# Substitutions in a nanobody against a cyanobacterial DUF4258 protein

The target was a DUF4258 domain-containing protein from Cyanophyceae: MDFILSKHAADELNKAGRSQIKQEWIHRTLTTPEYLDQDNRTNTIRVWKRIPEFGNRALRVVYNPDTEPITVVTVFFDRGYKR

The starting binder was a nanobody (VHH): EVQLVESGGGLVQPGGSLRLSCAASGFTFSRTRPIHWVRRAPGKGEELVARLIALHGLTYYADSVKGRFTISADISKNTAYLQMNSLRVEDTAVYYCARRLGSYGSVEDVGGFTHWGQGTLVTVSS

Co-folded model of the target and the binder:
């Protein structure tokens, strides 16, 4: 499944603190999430998945479903995720 | 050419049921793209009735239909469905399936639907 990054998400991923997030982890989290919810007020979907090869940390991906391809608007490791 | 063709409308008594279908051509429904049902009642604007994102099984329903309507899709048949149960007179409307492209402030915002069919009329009357 194809996706694009918003300018904000792309800029954040280019910062040193987040450059370790792999495109394949984003794809995996989008296609086979462990947890998900809808934010109807912002028309976004939030998905989470633990990444075994990166300390089993939970990657959170937020995307806009109403674009082609879908747009990832935020991505980061979410320390608050408990599943 | 992109086309959406709704069917399954008709006259039904209050409390009855109907199943609407939406056949798409010129594009393929996607598991990741939302599928929408929108309705327009006499003298009123458009209302988003239901949305499905098939990949995750995520659904949205307008409060007025929650618990009574069910959106679904068969991607292999490029067809979306709306099962309408416990129909009420206020459900009388032309029903459309619709494709939305863009970024919008909320799910229930009806702006930005770029493709929709001619609709199918549902009349709920005793």
């Amino acid at each position: 499944m194809d996706f694009i990054l918003s300018k904000h998400a792309a800029d954040e991923l280019n910062k040193a603190g987040r450059s370790q997030i792999k495109q394949e982890w984003i794809h995996r989290t989008l296609t086979t999430p462990e947890y998900l919810d809808q934010d109807n007020r912002t028309n976004t979907i939030r998905v989470w998945k633990r990444i075994p090869e990166f300390g089993n940390r939970a990657l959170r991906v937020v995307y806009n479903p109403d674009t082609e391809p879908i747009t990832v608007v935020t991505v980061f490791f979410d320390r608050g995720y408990k599943r | 050419e992109v086309q959406l063709v709704e069917s399954g409308g008709g006259l039904v008594q209050p409390g009855g049921s109907l199943r609407l279908s939406c056949a798409a051509s010129g594009f393929t429904f996607s598991r990741t793209r939302p599928i929408h049902w929108v309705r327009r009642a006499p003298g009123k604007g458009e209302e988003l009735v239901a949305r499905l994102i098939a990949l995750h099984g995520l659904t949205y329903y307008a409060d007025s239909v929650k618990g009574r309507f069910t959106i679904s899709a068969d991607i292999s048949k490029n067809t979306a469905y709306l099962q309408m149960n416990s129909l009420r007179v206020e459900d009388t409307a032309v029903y459309y399936c619709a494709r939305r492209l863009g970024s919008y402030g909320s799910v229930e915002d009806v702006g930005g639907f770029t493709h929709w069919g001619q609709g199918t009329l549902v009349t709920v009357s005793s």

Residues are numbered sequentially along each chain, without an antibody numbering scheme. All structures and outcomes here came from computational prediction, and none was measured at the bench.

The site had a largely hydrophobic patch, where target Met1, Pro33, Leu36 and Ile45 met the nanobody's CDR2. A polar stretch from target Gln38 to Asn43 faced both CDR2 and CDR3. A target loop carrying Pro65 and the acidic Asp66 and Glu68 lay against CDR1 and CDR3. Each variant was made from the best design so far, called the working design, and compared with it.

## Variant 1: p.Arg51Leu and p.Gly105Pro

Binder Arg51, in CDR2, hydrogen-bonded to target Gln38 and Asn43, while Gly105 in CDR3 grazed target Arg41, Thr42 and Asn43. With leucine and proline in their places, the nanobody was predicted to bind far more weakly, and the pair was dropped.

The variant could not be placed reliably on the target. Leucine cannot make arginine's side-chain hydrogen bonds, and proline restricts a backbone that glycine leaves free, so either could have been responsible.

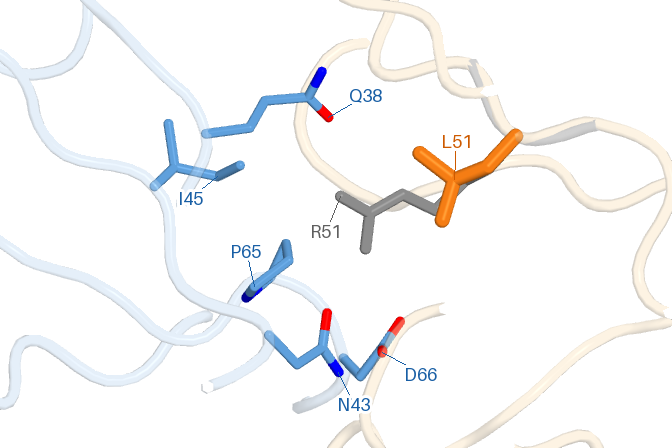
The p.Arg51Leu variant overlaid on the working design, with the old side chain gray, the new one orange, and target residues including Gln38 and Asn43 blue. In every panel, a dashed line is a polar contact in that particular model; the text follows the consensus of the predictions, so the two can differ.

## Variant 2: p.Val107Pro

Val107 in CDR3 rested against target Asn40 and Asn43, and its main chain hydrogen-bonded to that of Asn40. The proline variant was predicted to bind more weakly and was not kept.

Its position on the target was uncertain. Proline has no amide hydrogen and limits backbone geometry, which may have disrupted the pairing with Asn40.

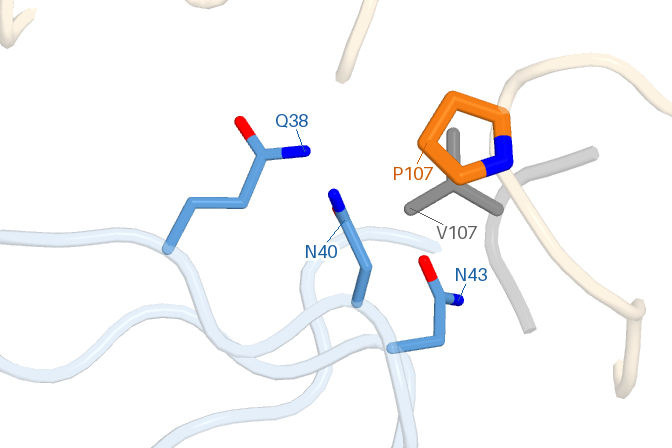
Binder p.Val107Pro beside target Gln38, Asn40 and Asn43.

## Variant 3: p.His56Val

In CDR2, His56 lay against target Pro33 and Leu36. Valine here gave a nanobody predicted to bind more weakly, so histidine stayed.

No dependable complex emerged. Although valine suits hydrophobic neighbors in principle, it was probably too short to fill the space occupied by the ring.

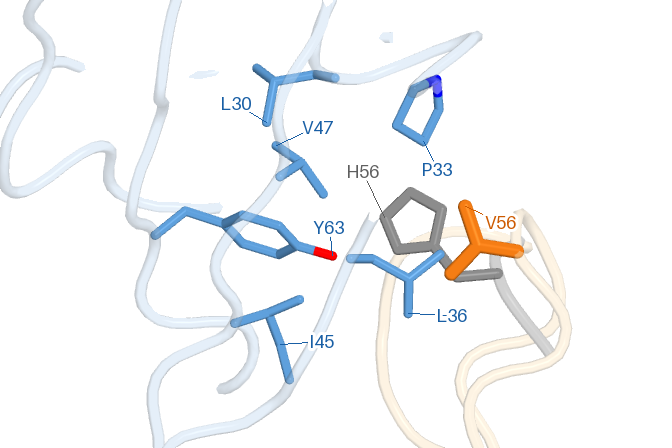
Binder p.His56Val among target Leu30, Pro33, Leu36 and Tyr63.

## Variant 4: p.Arg99His and p.Ser106Tyr

Both substitutions fell in CDR3, where Arg99 formed a salt bridge with target Glu68 and Ser106 leaned on target Arg41. The variant was predicted to bind more weakly and was set aside.

Its contacts could not be read with confidence. Histidine, shorter and mostly neutral, would be a poor partner for Glu68, but crowding by the tyrosine was also possible.

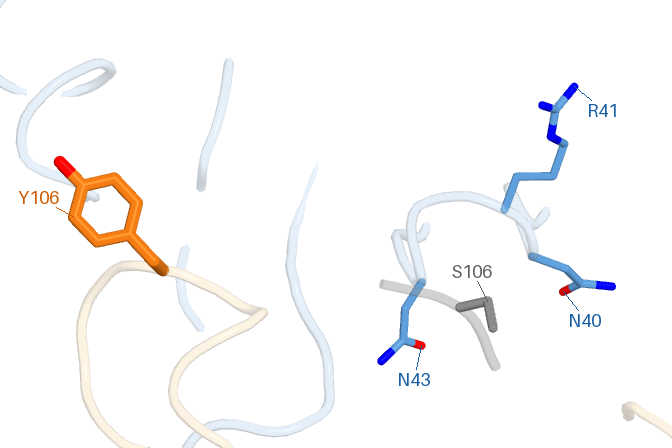
Binder p.Ser106Tyr, overlaid on the working design, near target Asn40, Arg41 and Asn43.

## Variant 5: p.Leu55Tyr and p.Ser106Phe

Aromatic rings replaced CDR2 Leu55, which contacted target Met1, and CDR3 Ser106, which contacted target Arg41. Predicted to bind more weakly, this variant left the starting sequence as the working design.

The binding mode was unresolved. A ring at binder position 106 had now appeared in two weaker variants, suggesting limited room, although each time another substitution could have been the cause.

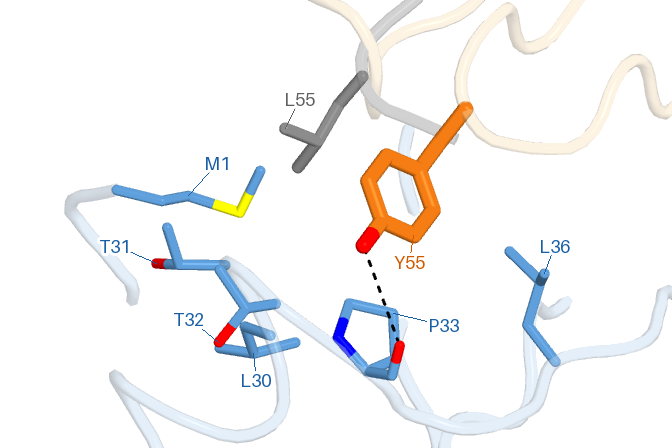
Binder p.Leu55Tyr near target Met1, Leu30 and Thr31.

## Variant 6: p.Ser30Thr and p.Thr32Gly

In CDR1, Ser30 had no consistent partner on the target, and Thr32 sat against target Met1. Together the substitutions gave a nanobody predicted to bind more tightly, and it became the working design.

Binder Thr30 remained clear of the target, and Gly32 only brushed Met1, so these contacts did not explain the gain. Glycine may have let the loop settle differently, but neither substitution was tested alone.

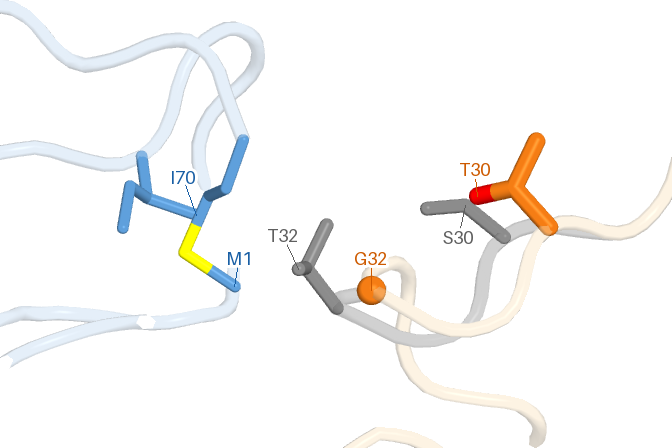
Binder p.Thr32Gly and p.Ser30Thr with target Met1 and Ile70.

## Variant 7: p.Leu55Ile

Leu55, the CDR2 residue against target Met1, was exchanged for its isomer. The result was predicted to bind more tightly, and Ile55 was carried forward.

Isoleucine kept the Met1 contact and also reached target Thr31. Moving the branch closer to the backbone probably fitted this surface better, with no change in size and little in hydrophobicity.

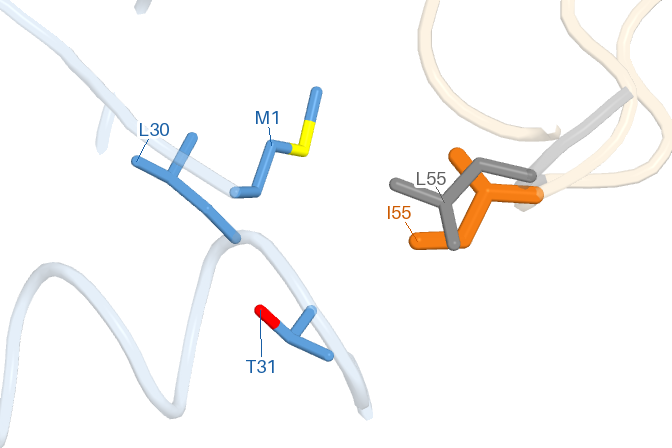
Binder p.Leu55Ile beside target Met1, Leu30 and Thr31.

## Variant 8: p.Val110Thr

Val110 in CDR3 made no lasting contact with the target. With threonine there, the nanobody was predicted to bind about as tightly as before, and valine was retained.

Thr110 found no partner either. A similarly shaped side chain outside the interface presumably had little to alter.

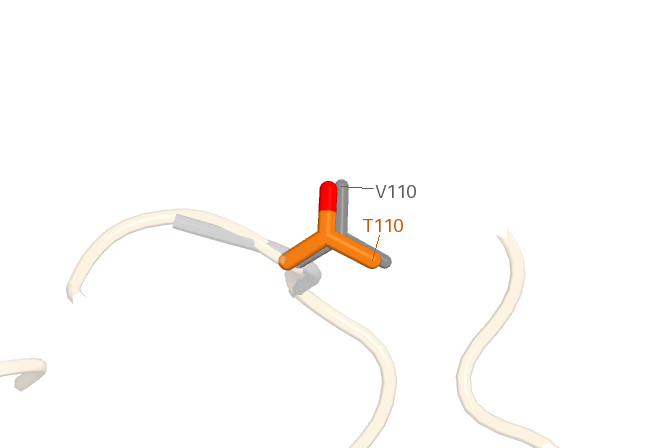
Binder p.Val110Thr, with no target residue near enough to draw.

## Variant 9: p.His56Val and p.Gly102His

In the working design, binder His56 now touched target Met1, Pro33, Leu36 and Tyr63, and hydrogen-bonded to Tyr63 and the backbone of target Leu30. Gly102 in CDR3 shared a main-chain hydrogen bond with target Asp66. The double variant was predicted to bind far more weakly and was discarded.

There was no trustworthy arrangement to inspect. Valine could not have supplied the ring's hydrogen bonds, and adding a side chain at position 102 may also have pushed CDR3 away from Asp66.

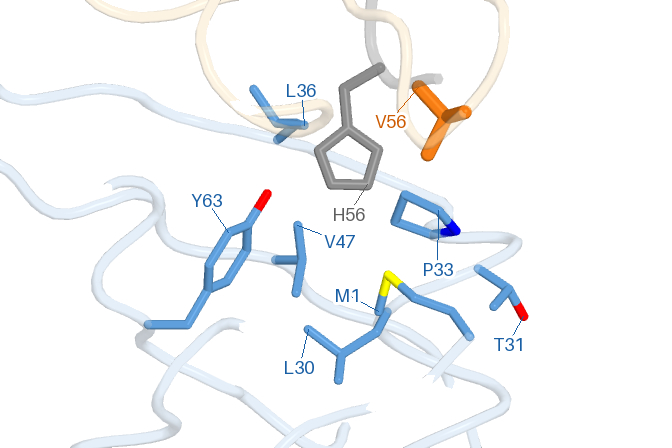
Binder p.His56Val with target Met1, Leu30, Pro33, Leu36 and Tyr63.

## Variant 10: p.His56Ser and p.Tyr104Thr

Serine replaced binder His56, with its bonds to target Leu30 and Tyr63, and threonine replaced CDR3 Tyr104, which rested on target Asn64. This nanobody was predicted to bind much more weakly, so neither substitution was adopted.

Its placement was doubtful. Serine can hydrogen-bond but probably lacked histidine's reach and packing surface; the contribution of Thr104 could not be separated.

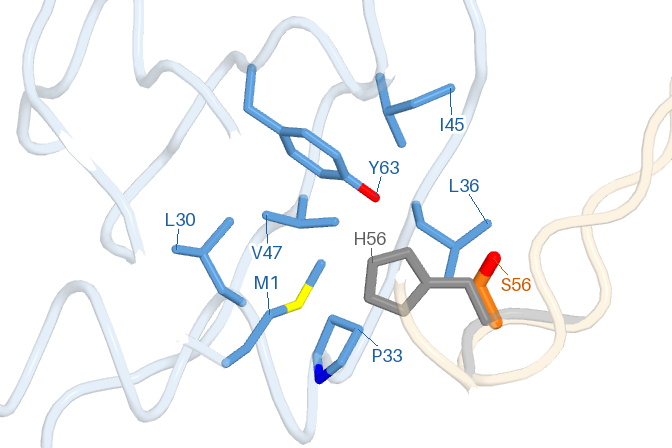
Binder p.His56Ser, overlaid on the working design, among target Leu30, Pro33, Leu36 and Tyr63.

## Variant 11: p.Thr59Gln and p.Arg99Tyr

Thr59 in CDR2 used its backbone to hydrogen-bond to target Gln38, and CDR3 Arg99 paired with target Glu68. The variant was predicted to bind far more weakly, and the working design stood.

No well-defined complex was obtained. Glutamine could in principle preserve a backbone bond, whereas tyrosine cannot form the salt bridge. That made the lost charge the likelier cause, consistent with variant 4, though Arg99 was never changed alone.

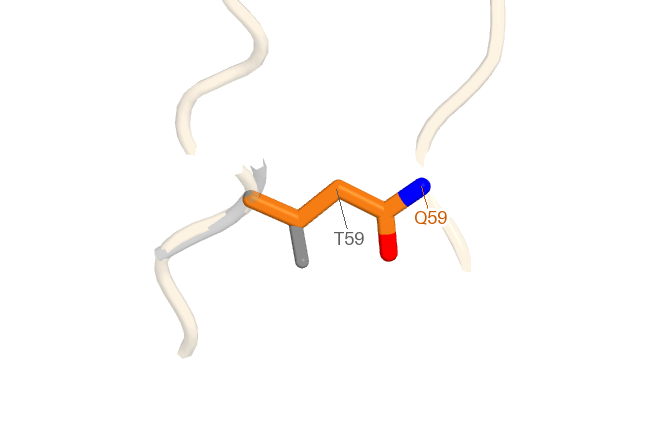
Binder p.Thr59Gln, overlaid on the working design, with no target residue close enough to show.

## Variant 12: p.Arg100Lys

Arg100 in CDR3 lay against target Asp66 and formed a salt bridge with it. Lysine left predicted binding essentially unchanged, and arginine stayed.

Lys100 reproduced both the packing and the salt bridge, suggesting that either long, positively charged side chain could serve Asp66.

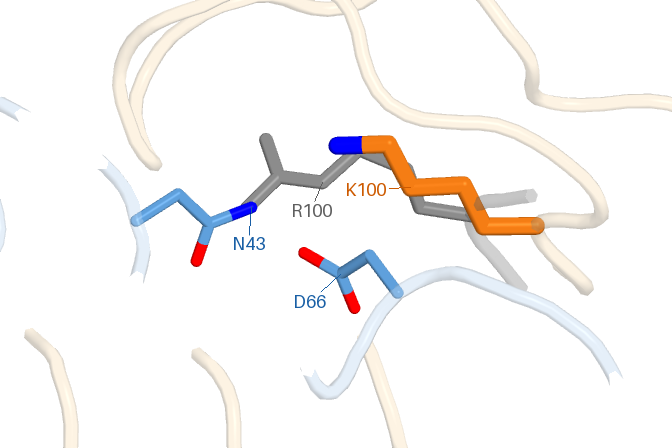
Binder p.Arg100Lys beside target Asn43 and Asp66.

## Variant 13: p.Ser103Met, p.Val107Leu and p.Gly111Ser

Within CDR3, Ser103 skimmed target Asn64, Val107 contacted target Asn40 and Asn43, and Gly111 had no regular partner. The triple variant was predicted to bind more tightly, and all three substitutions entered the working design.

Binder Met103 reached target Thr71, Leu107 preserved valine's packing and main-chain bond to Asn40, and Ser111 stayed off the interface. The added packing from methionine was a plausible explanation, but the gain could be assigned only to the set.

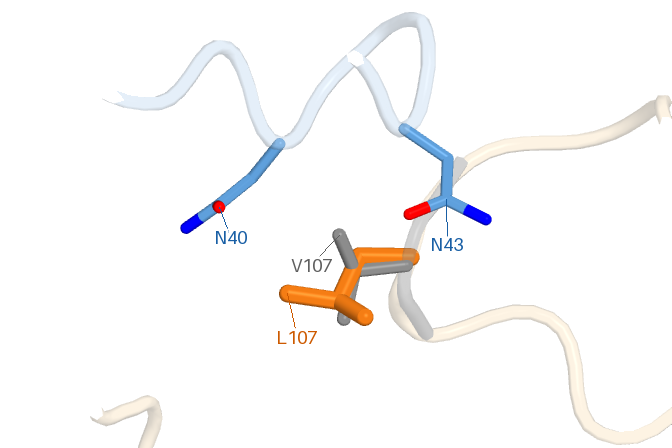
Binder p.Val107Leu against target Asn40 and Asn43.

## Variant 14: p.His56Val

In the updated working design, binder His56 nestled against target Pro33, Leu36 and Tyr63, hydrogen-bonding to Tyr63 and the Leu30 backbone. With valine as the only change, the nanobody was predicted to bind far more weakly, and histidine was kept.

The variant had no reliable docking position. Together with variant 3, this suggested that the site favored a ring able to pack and hydrogen-bond at once.

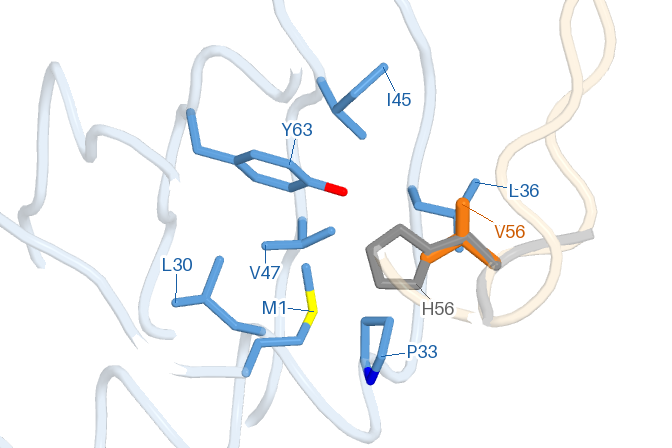
Binder p.His56Val, overlaid on the working design, near target Leu30, Pro33, Leu36 and Tyr63.

## Variant 15: p.Met103Leu

Met103 in CDR3 lay against target Thr71. The leucine variant was predicted to bind about equally well, so methionine remained.

Leu103 contacted target Asn64 and Thr67 instead. This position apparently accepted either hydrophobic side chain, without depending on Thr71 in particular.

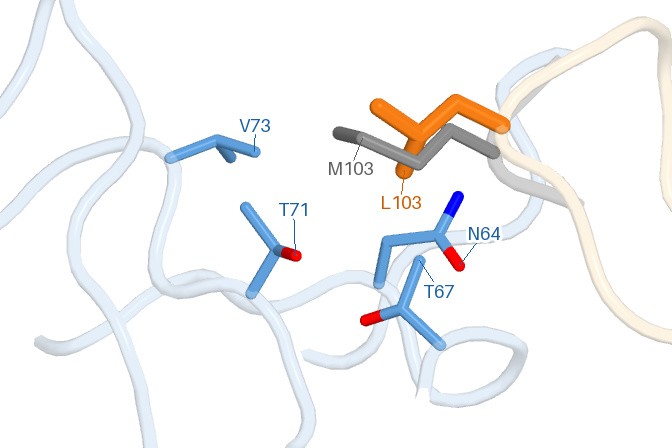
Binder p.Met103Leu among target Asn64, Thr67, Thr71 and Val73.

## Variant 16: p.Tyr104Gly

Tyr104 in CDR3 made glancing contact with target Asn64 at this stage. With glycine there, the nanobody was predicted to bind more tightly, and the substitution was kept.

Gly104 had no persistent target contact, but binder Leu101 gained one with target Thr67. Removing the ring and freeing the backbone may have let neighboring residues settle closer to the target loop.

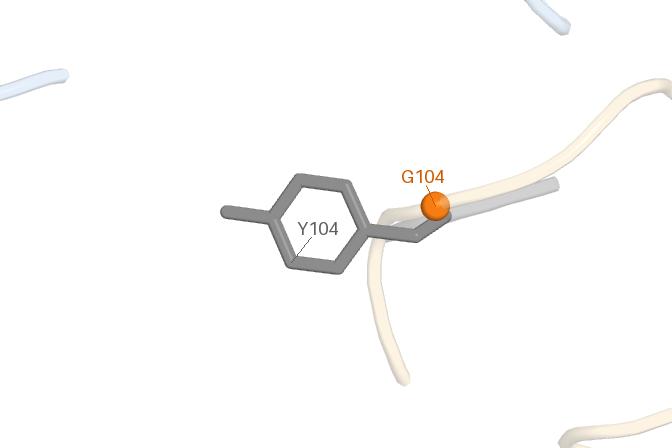
Binder p.Tyr104Gly, with no target residue within drawing distance.

## The final design

Variant 16 was the best overall and was predicted to bind far more tightly than the start, with a confidently modelled interface. It carried p.Ser30Thr, p.Thr32Gly, p.Leu55Ile, p.Ser103Met, p.Tyr104Gly, p.Val107Leu and p.Gly111Ser.

Its sequence was: EVQLVESGGGLVQPGGSLRLSCAASGFTFTRGRPIHWVRRAPGKGEELVARLIAIHGLTYYADSVKGRFTISADISKNTAYLQMNSLRVEDTAVYYCARRLGMGGSLEDVSGFTHWGQGTLVTVSS

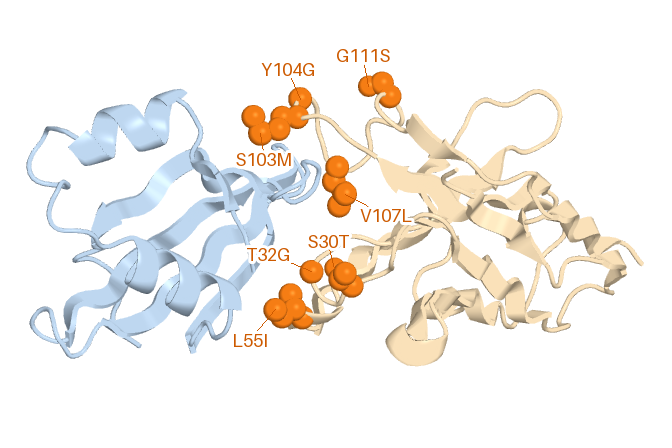
The final complex, with the target pale blue, the binder pale orange, and side chains that differ from the start as orange spheres.

## What this target wants from a binder

At the hydrophobic patch, the predictions favored binder His56, packed against target Pro33, Leu36 and Tyr63 and hydrogen-bonded to Tyr63 and the Leu30 backbone. Aliphatic binder residues surrounded it: Ile55, preferred to leucine, covered target Met1 and Thr31, while Ile53 and Leu58, never varied, covered target Ile45.

At the acidic loop, the predictions favored positive charge, with binder Arg33 and Arg99 facing target Glu68, and arginine or lysine at binder position 100 facing target Asp66. The adjoining CDR3 segment did best with Leu101 against the loop, Gly102 bonded to its backbone, a hydrophobic residue at 103 and glycine at 104. Along the polar stretch, the modelled interface used hydrogen bonds from binder Arg51 and from the backbones of Thr59 and position 107, where valine or leucine fitted.

The predictions argued most directly against shrinking binder His56 or putting proline at 107. Replacing Arg51, Arg99 or Gly102, or introducing proline at 105 or aromatic rings at 55 or 106, also looked unfavorable, although that evidence came only from paired substitutions.